Scientist: The target is a dinitrogenase iron-molybdenum cofactor biosynthesis domain-containing protein from Nautiliaceae: MKIVITSNGEFIGSKFCPHFEECKYLIVYDTKTKLYGARKSPSFNTKNILTLTKFLKQIYIKNIITGKKINDKFFKVFIPTKKDITVEEAIIDFLESYNF

The starting nanobody, numbered sequentially, is: QVQLVESGGGLVQPGGSLRLSCVASGFTLSESSSAAMGWFRQAPGKEREGLSRIGGRRGGRTSYSDSVKGRFTISRDNAKNTVYLQMNSLKPEDTAVYYCARLDYFKSPGNEYDYWGQGTQVTVSS

The predicted pose of the binder on its target:
Amino acid sequence: MKIVITSNGEFIGSKFCPHFEECKYLIVYDTKTKLYGARKSPSFNTKNILTLTKFLKQIYIKNIITGKKINDKFFKVFIPTKKDITVEEAIIDFLESYNF
Amino acid sequence: QVQLVESGGGLVQPGGSLRLSCVASGFTLSESSSAAMGWFRQAPGKEREGLSRIGGRRGGRTSYSDSVKGRFTISRDNAKNTVYLQMNSLKPEDTAVYYCARLDYFKSPGNEYDYWGQGTQVTVSS
Repeated sequence: MKIVITSNGEFIGSKFCPHFEECKYLIVYDTKTKLYGARKSPSFNTKNILTLTKFLKQIYIKNIITGKKINDKFFKVFIPTKKDITVEEAIIDFLESYNF
Repeated sequence: QVQLVESGGGLVQPGGSLRLSCVASGFTLSESSSAAMGWFRQAPGKEREGLSRIGGRRGGRTSYSDSVKGRFTISRDNAKNTVYLQMNSLKPEDTAVYYCARLDYFKSPGNEYDYWGQGTQVTVSS
């Protein structure tokens, strides 16, 4: 499954960014392959939430790890229990929340 | 070199209790925040069933299958490098070989458990 994590940097060791449309980077992580990529967020300059949600729908990413709910039923949003964490720690928190 | 050794199985009457232990070696539970430990069981002629999981982080999440929720409790003792399954209100259908296993969320292929114990027999019979 592919998930997107909002981030301040390009690596899973970077700081998690809780500010969805304001984040600088998107980390796209594949839970099956354990591979990830990073890209600059399309909403970073404009802070426009619709720019980011449209982009995520275009690449068919339903699972998002960020710091706030998104009022759009297409998405499943996970909000980490702590926000002063790395992207890696946010991914662990998400994976631990899964049922059997 | 990872090894998991279960113990604490045996014969118990319906309604009874058992505590299973899983001693880990070759890695340290408290230093493996990305590693989760799980309990499974397999009765003869049946598929292996996942029962419970505990995350590797301090205060990590626990989860349970519907078949054991409320009756079984997973825990760990980092000082003993050991994971426990407390089984209460045991029923004949709980009769199985019980296994502990390790999953590393970043290293294990396909999110599959990559290390397994040899198992301990639990028999619930009047």

Colleague: Every structure and outcome here is computed, and none comes from an assay.

Scientist: What does Ser33Thr/Arg58Gln/Arg61Thr in the binder do to the interaction?

Colleague: It tightens the predicted interaction and becomes the reference, the design we edit next. In CDR2, Thr61 gives up arginine's salt bridge to target Asp93, while Gln58 gains contact with target Lys82. Binder Arg57 adds a salt bridge to target Glu89, and CDR1's Thr33 only grazes target Ile92. This candidate alone cannot apportion the credit.

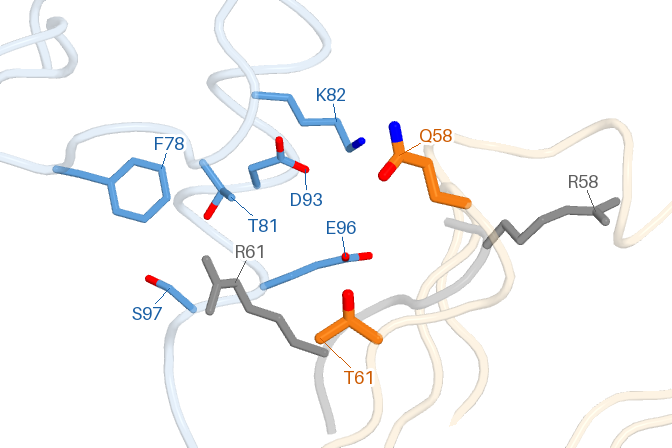
Arg61Thr and Arg58Gln near target Lys82, Asp93 and Glu96, with old side chains gray, new ones orange and target residues blue. Throughout, dashed lines are the polar contacts of just the one model drawn; the discussion ignores those that don't recur across predictions.

Scientist: Does Arg53Tyr/Phe106Lys/Asn111Trp bind more tightly than the reference?

Colleague: No, far less tightly, by prediction. In the reference, CDR2's Arg53 hydrogen-bonds to the target backbone. In CDR3, Phe106 rests against target Tyr29, Glu88, Ile91 and Ile92, and Asn111 hydrogen-bonds to target Lys34. The candidate has no reliable pose, though lysine plausibly suits that largely nonpolar patch poorly.

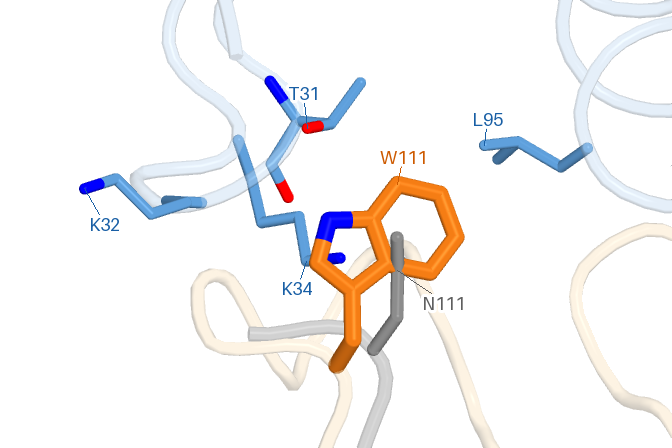
Asn111Trp laid onto the reference pose, near target Lys32, Lys34 and Leu95.

Scientist: With Arg53His/Phe106Asn/Asn111Trp, is binding increased, decreased or unchanged?

Colleague: Predicted binding is greatly decreased. The same contact residues are replaced, and no dependable complex emerges. Histidine may lack arginine's reach and asparagine the ring's nonpolar surface, but their effects cannot be separated.

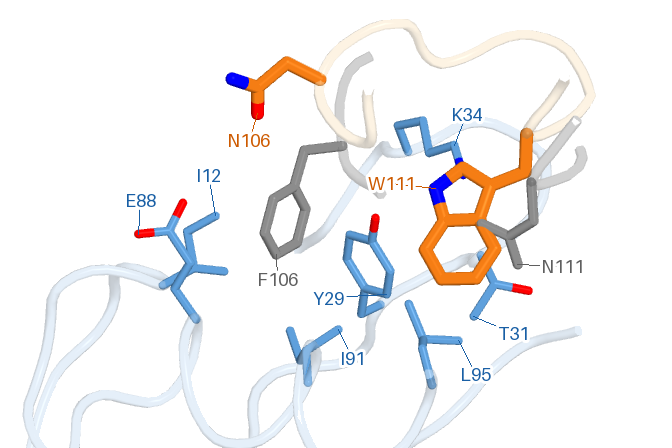
Asn111Trp and Phe106Asn laid onto the reference pose, near target Tyr29, Lys34 and Ile91.

Scientist: Does Tyr105Glu/Phe106Tyr/Gly110Tyr strengthen the binder's hold?

Colleague: No, modelled binding gets weaker, and the pose changes. Tyr105 in the reference's CDR3 lies against target Ile92, Leu95 and Glu96, whereas neither Glu105 nor Tyr106 keeps a steady contact. Position 110 trades a backbone hydrogen bond with target Lys32 for packing against target Lys2, Val28 and Ile59, which apparently fails to compensate.

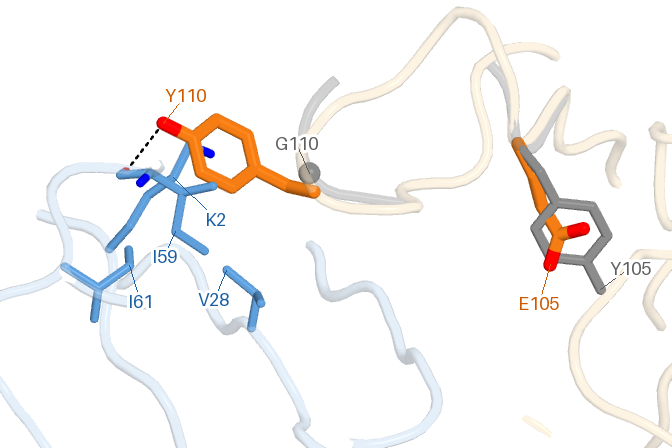
Gly110Tyr and Tyr105Glu, with the old binder laid onto the new pose and target Lys2, Val28 and Ile59 drawn.

Scientist: Is Tyr105Asn going to bind worse?

Colleague: Yes, far worse in the prediction. Tyrosine both covers part of the target helix and hydrogen-bonds to its Glu96. Asparagine is probably too small to do both, although there is no trustworthy pose to inspect.

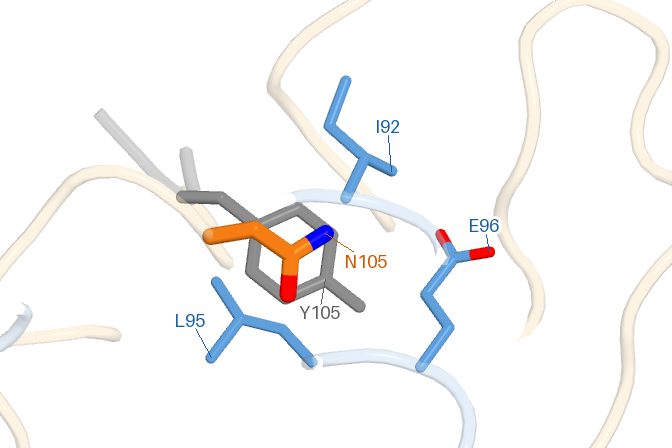
Tyr105Asn laid onto the reference pose, beside target Ile92, Leu95 and Glu96.

Scientist: What does Phe106Met do to the interaction?

Colleague: Nothing notable; the predicted interaction holds. Methionine keeps target Tyr29, Glu88 and Ile92 but loses Ile91, while binder Ser34 gains contact with target Ile92. A flexible nonpolar chain seems able to stand in for the ring. The reference keeps Phe106.

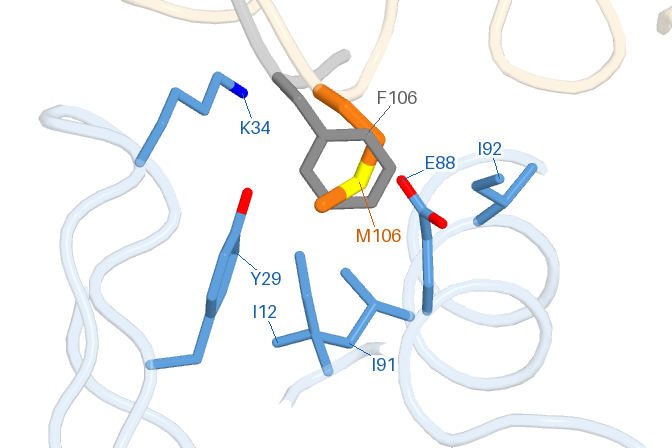
Phe106Met among target Tyr29, Glu88, Ile91 and Ile92.

Scientist: Does Gly55Leu/Ser108Gly/Tyr113Leu bind more tightly than the reference?

Colleague: No, it is predicted to bind less tightly. Gly55 in CDR2 and Ser108 and Tyr113 in CDR3 only brush target Glu96, Lys34 and Phe100, respectively. With the candidate's placement uncertain, these light contacts do not explain the loss.

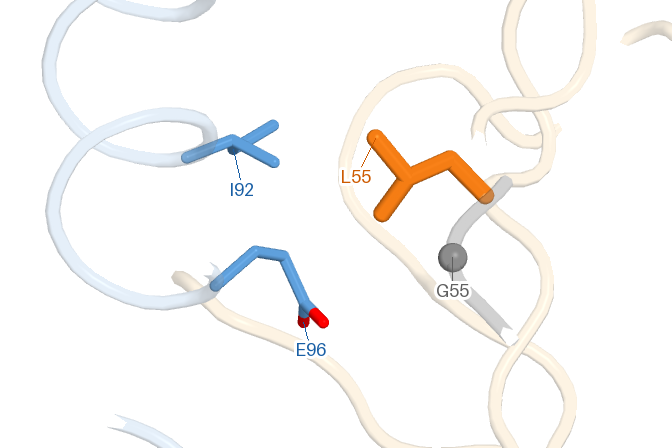
Gly55Leu near target Ile92 and Glu96.

Scientist: How would you classify the effect of Gly55Tyr on binding?

Colleague: Greatly decreased, as computed. Glycine sits just beside target Glu96, and the candidate finds no convincing pose. A bulky side chain may crowd the helix or distort CDR2, which would also fit the candidate containing Leu55.

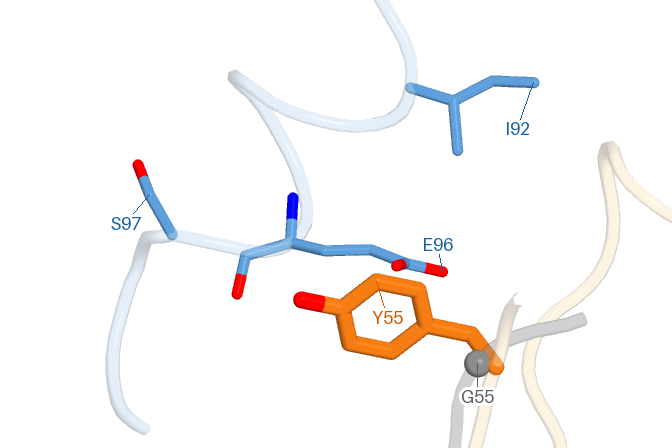
Gly55Tyr laid onto the reference pose, near target Ile92, Glu96 and Ser97.

Scientist: Does Thr61Arg strengthen the hold?

Colleague: No, predicted binding gets weaker. Arginine recovers its salt bridge to target Asp93 and contacts with Glu96 and Ser97. However, binder Arg57 switches from target Glu89 to Glu96, and binder Tyr105 loses target Ile92. This reversal isolates a benefit of Thr61, perhaps because a small residue lets other contacts settle better.

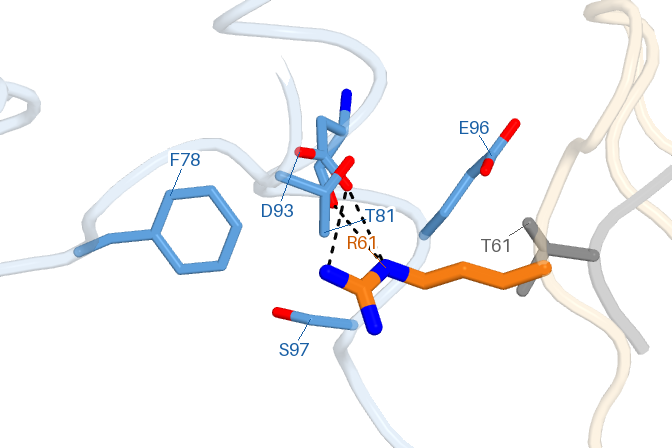
Thr61Arg near target Asp93, Glu96 and Ser97.

Scientist: Is Tyr105Arg going to bind worse?

Colleague: Yes, it is expected to bind far worse. Arginine could in principle pair with target Glu96, yet no reliable complex appears. As with asparagine, losing the ring against target Ile92 and Leu95 is a likely cost.

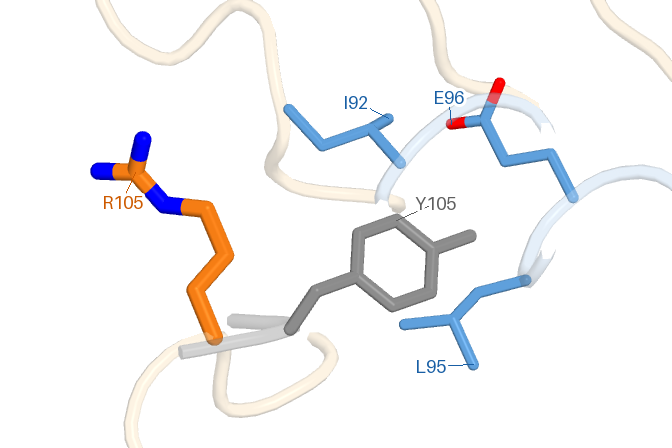
Tyr105Arg laid onto the reference pose, beside target Ile92, Leu95 and Glu96.

Scientist: What does Leu29Phe/Lys107Arg do to the interaction?

Colleague: It loosens the modelled interaction. Neither Leu29 in CDR1 nor Lys107 in CDR3 steadily touches the target in the reference, and the candidate's pose is unresolved, so contacts offer no explanation.

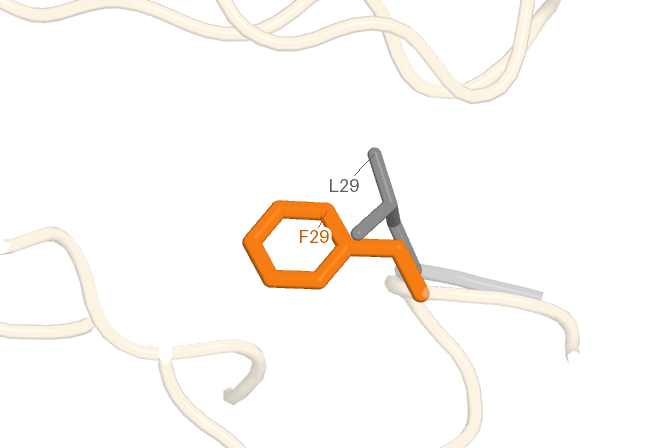
Leu29Phe, with no target residue close enough to draw.

Scientist: Does Arg57Phe/Phe106Leu/Asn111Asp bind more tightly than the reference?

Colleague: No, far less tightly, by prediction. Phenylalanine cannot replace Arg57's salt bridges to target Glu89 and Asp93, and the other edits alter residues touching target Tyr29 and Lys34. Lost charge pairing is plausible, but the pose is uncertain and no edit is isolated.

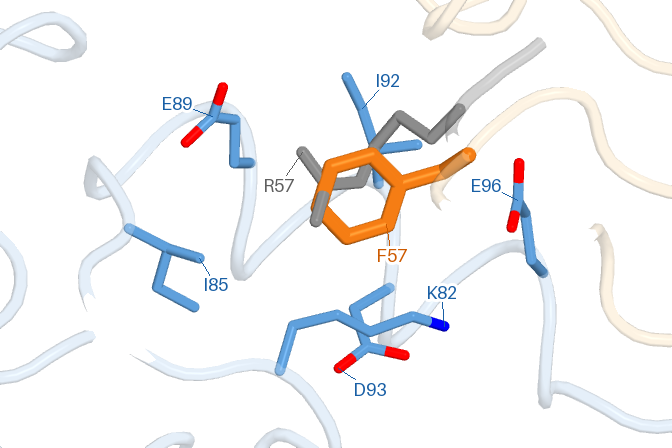
Arg57Phe near target Glu89, Ile92, Asp93 and Glu96.

Scientist: With Glu112Pro, is binding increased, decreased or unchanged?

Colleague: Predicted binding is increased, and this becomes the reference. Neither residue at this CDR3 position steadily contacts the target, so proline may act by shaping the loop. Binder Ser34 gains a hydrogen bond to target Glu88, and binder Arg53 one to target Leu95's backbone. Meanwhile, binder Tyr105 and Asn111 lose theirs to target Lys34.

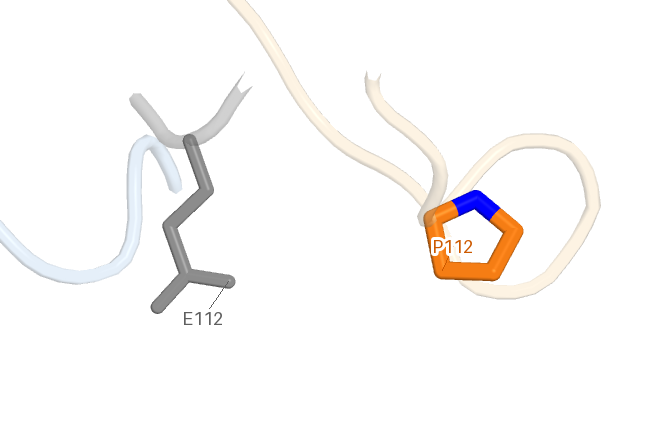
Glu112Pro, with the old binder laid onto the new pose and no target residue close enough to draw.

Scientist: Does Lys107Pro strengthen the hold?

Colleague: No, computed binding gets much weaker. In the current reference, Lys107 forms a backbone-to-backbone hydrogen bond with target Lys34, despite their like charges. Proline lacks an amide hydrogen and restricts the backbone, so it may break that pairing, though no dependable pose confirms this.

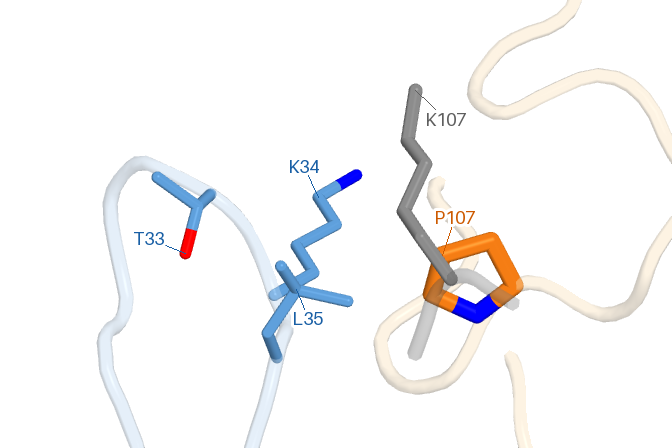
Lys107Pro beside target Thr33, Lys34 and Leu35.

Scientist: Is Phe106Tyr going to bind worse?

Colleague: Yes, far worse in the prediction. Phe106 now nestles among target Ile12, Tyr29, Glu88, Ile91 and Ile92. The candidate cannot be placed reliably, but the added hydroxyl may be too bulky or polar for a site that accepts methionine.

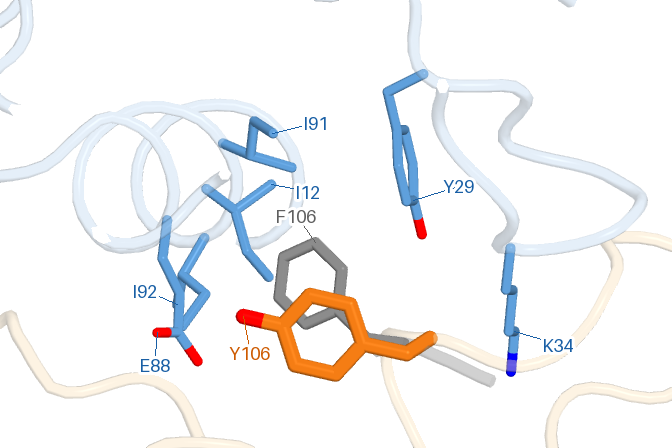
Phe106Tyr laid onto the reference pose, among target Ile12, Tyr29, Ile91 and Ile92.

Scientist: What does Gly56Leu/Lys107Gly do to the interaction?

Colleague: It tightens the predicted interaction, and both edits are kept. Gly107 preserves the backbone pairing with target Lys34 while removing a nearby positive charge, which may relieve repulsion. In CDR2, Leu56 loses glycine's backbone hydrogen bond to target Glu96, but binder Thr61 and Arg57 gain bonds to that residue. Either edit could be responsible.

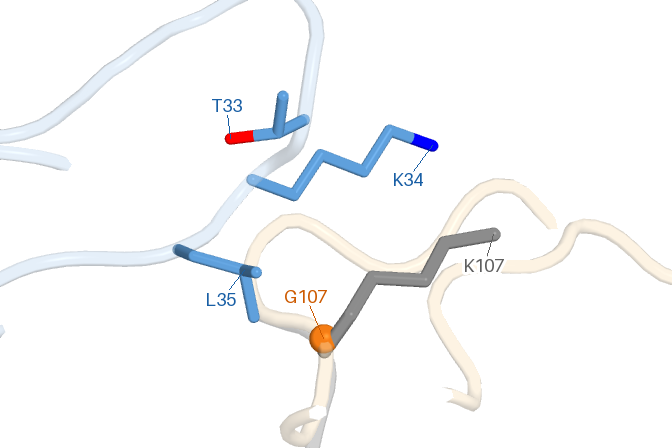
Lys107Gly beside target Thr33, Lys34 and Leu35.

Scientist: Which design is best overall?

Colleague: The one carrying Ser33Thr/Gly56Leu/Arg58Gln/Arg61Thr/Lys107Gly/Glu112Pro: QVQLVESGGGLVQPGGSLRLSCVASGFTLSESTSAAMGWFRQAPGKEREGLSRIGLRQGGTTSYSDSVKGRFTISRDNAKNTVYLQMNSLKPEDTAVYYCARLDYFGSPGNPYDYWGQGTQVTVSS

It is predicted to bind far better than the start, with moderate confidence in its interface.

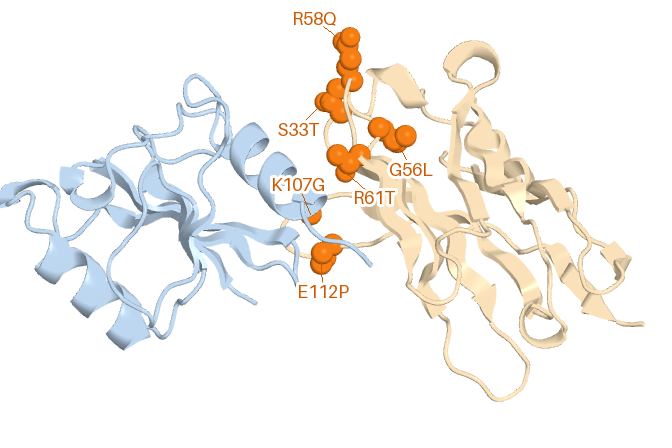
The whole final complex, with the target pale blue, the binder pale orange and side chains differing from the start as orange spheres.

Scientist: What does this target want from a binder?

Colleague: The predictions favor a CDR3 with Tyr105 against target Ile92, Leu95 and Glu96, and nonpolar phenylalanine or methionine at 106 beside target Tyr29. They also favor a backbone at 107 that can pair with target Lys34, and proline at 112.

In CDR2, the favored design has Arg57 facing target Asp93 and Glu96, Arg53 reaching target Tyr98 and Phe100, and threonine rather than arginine at 61. The case for Arg53 and Arg57 rests on contacts and combined edits. The predictions argue against bulk at binder position 55, losing the ring at 105, polar groups at 106 and proline at 107.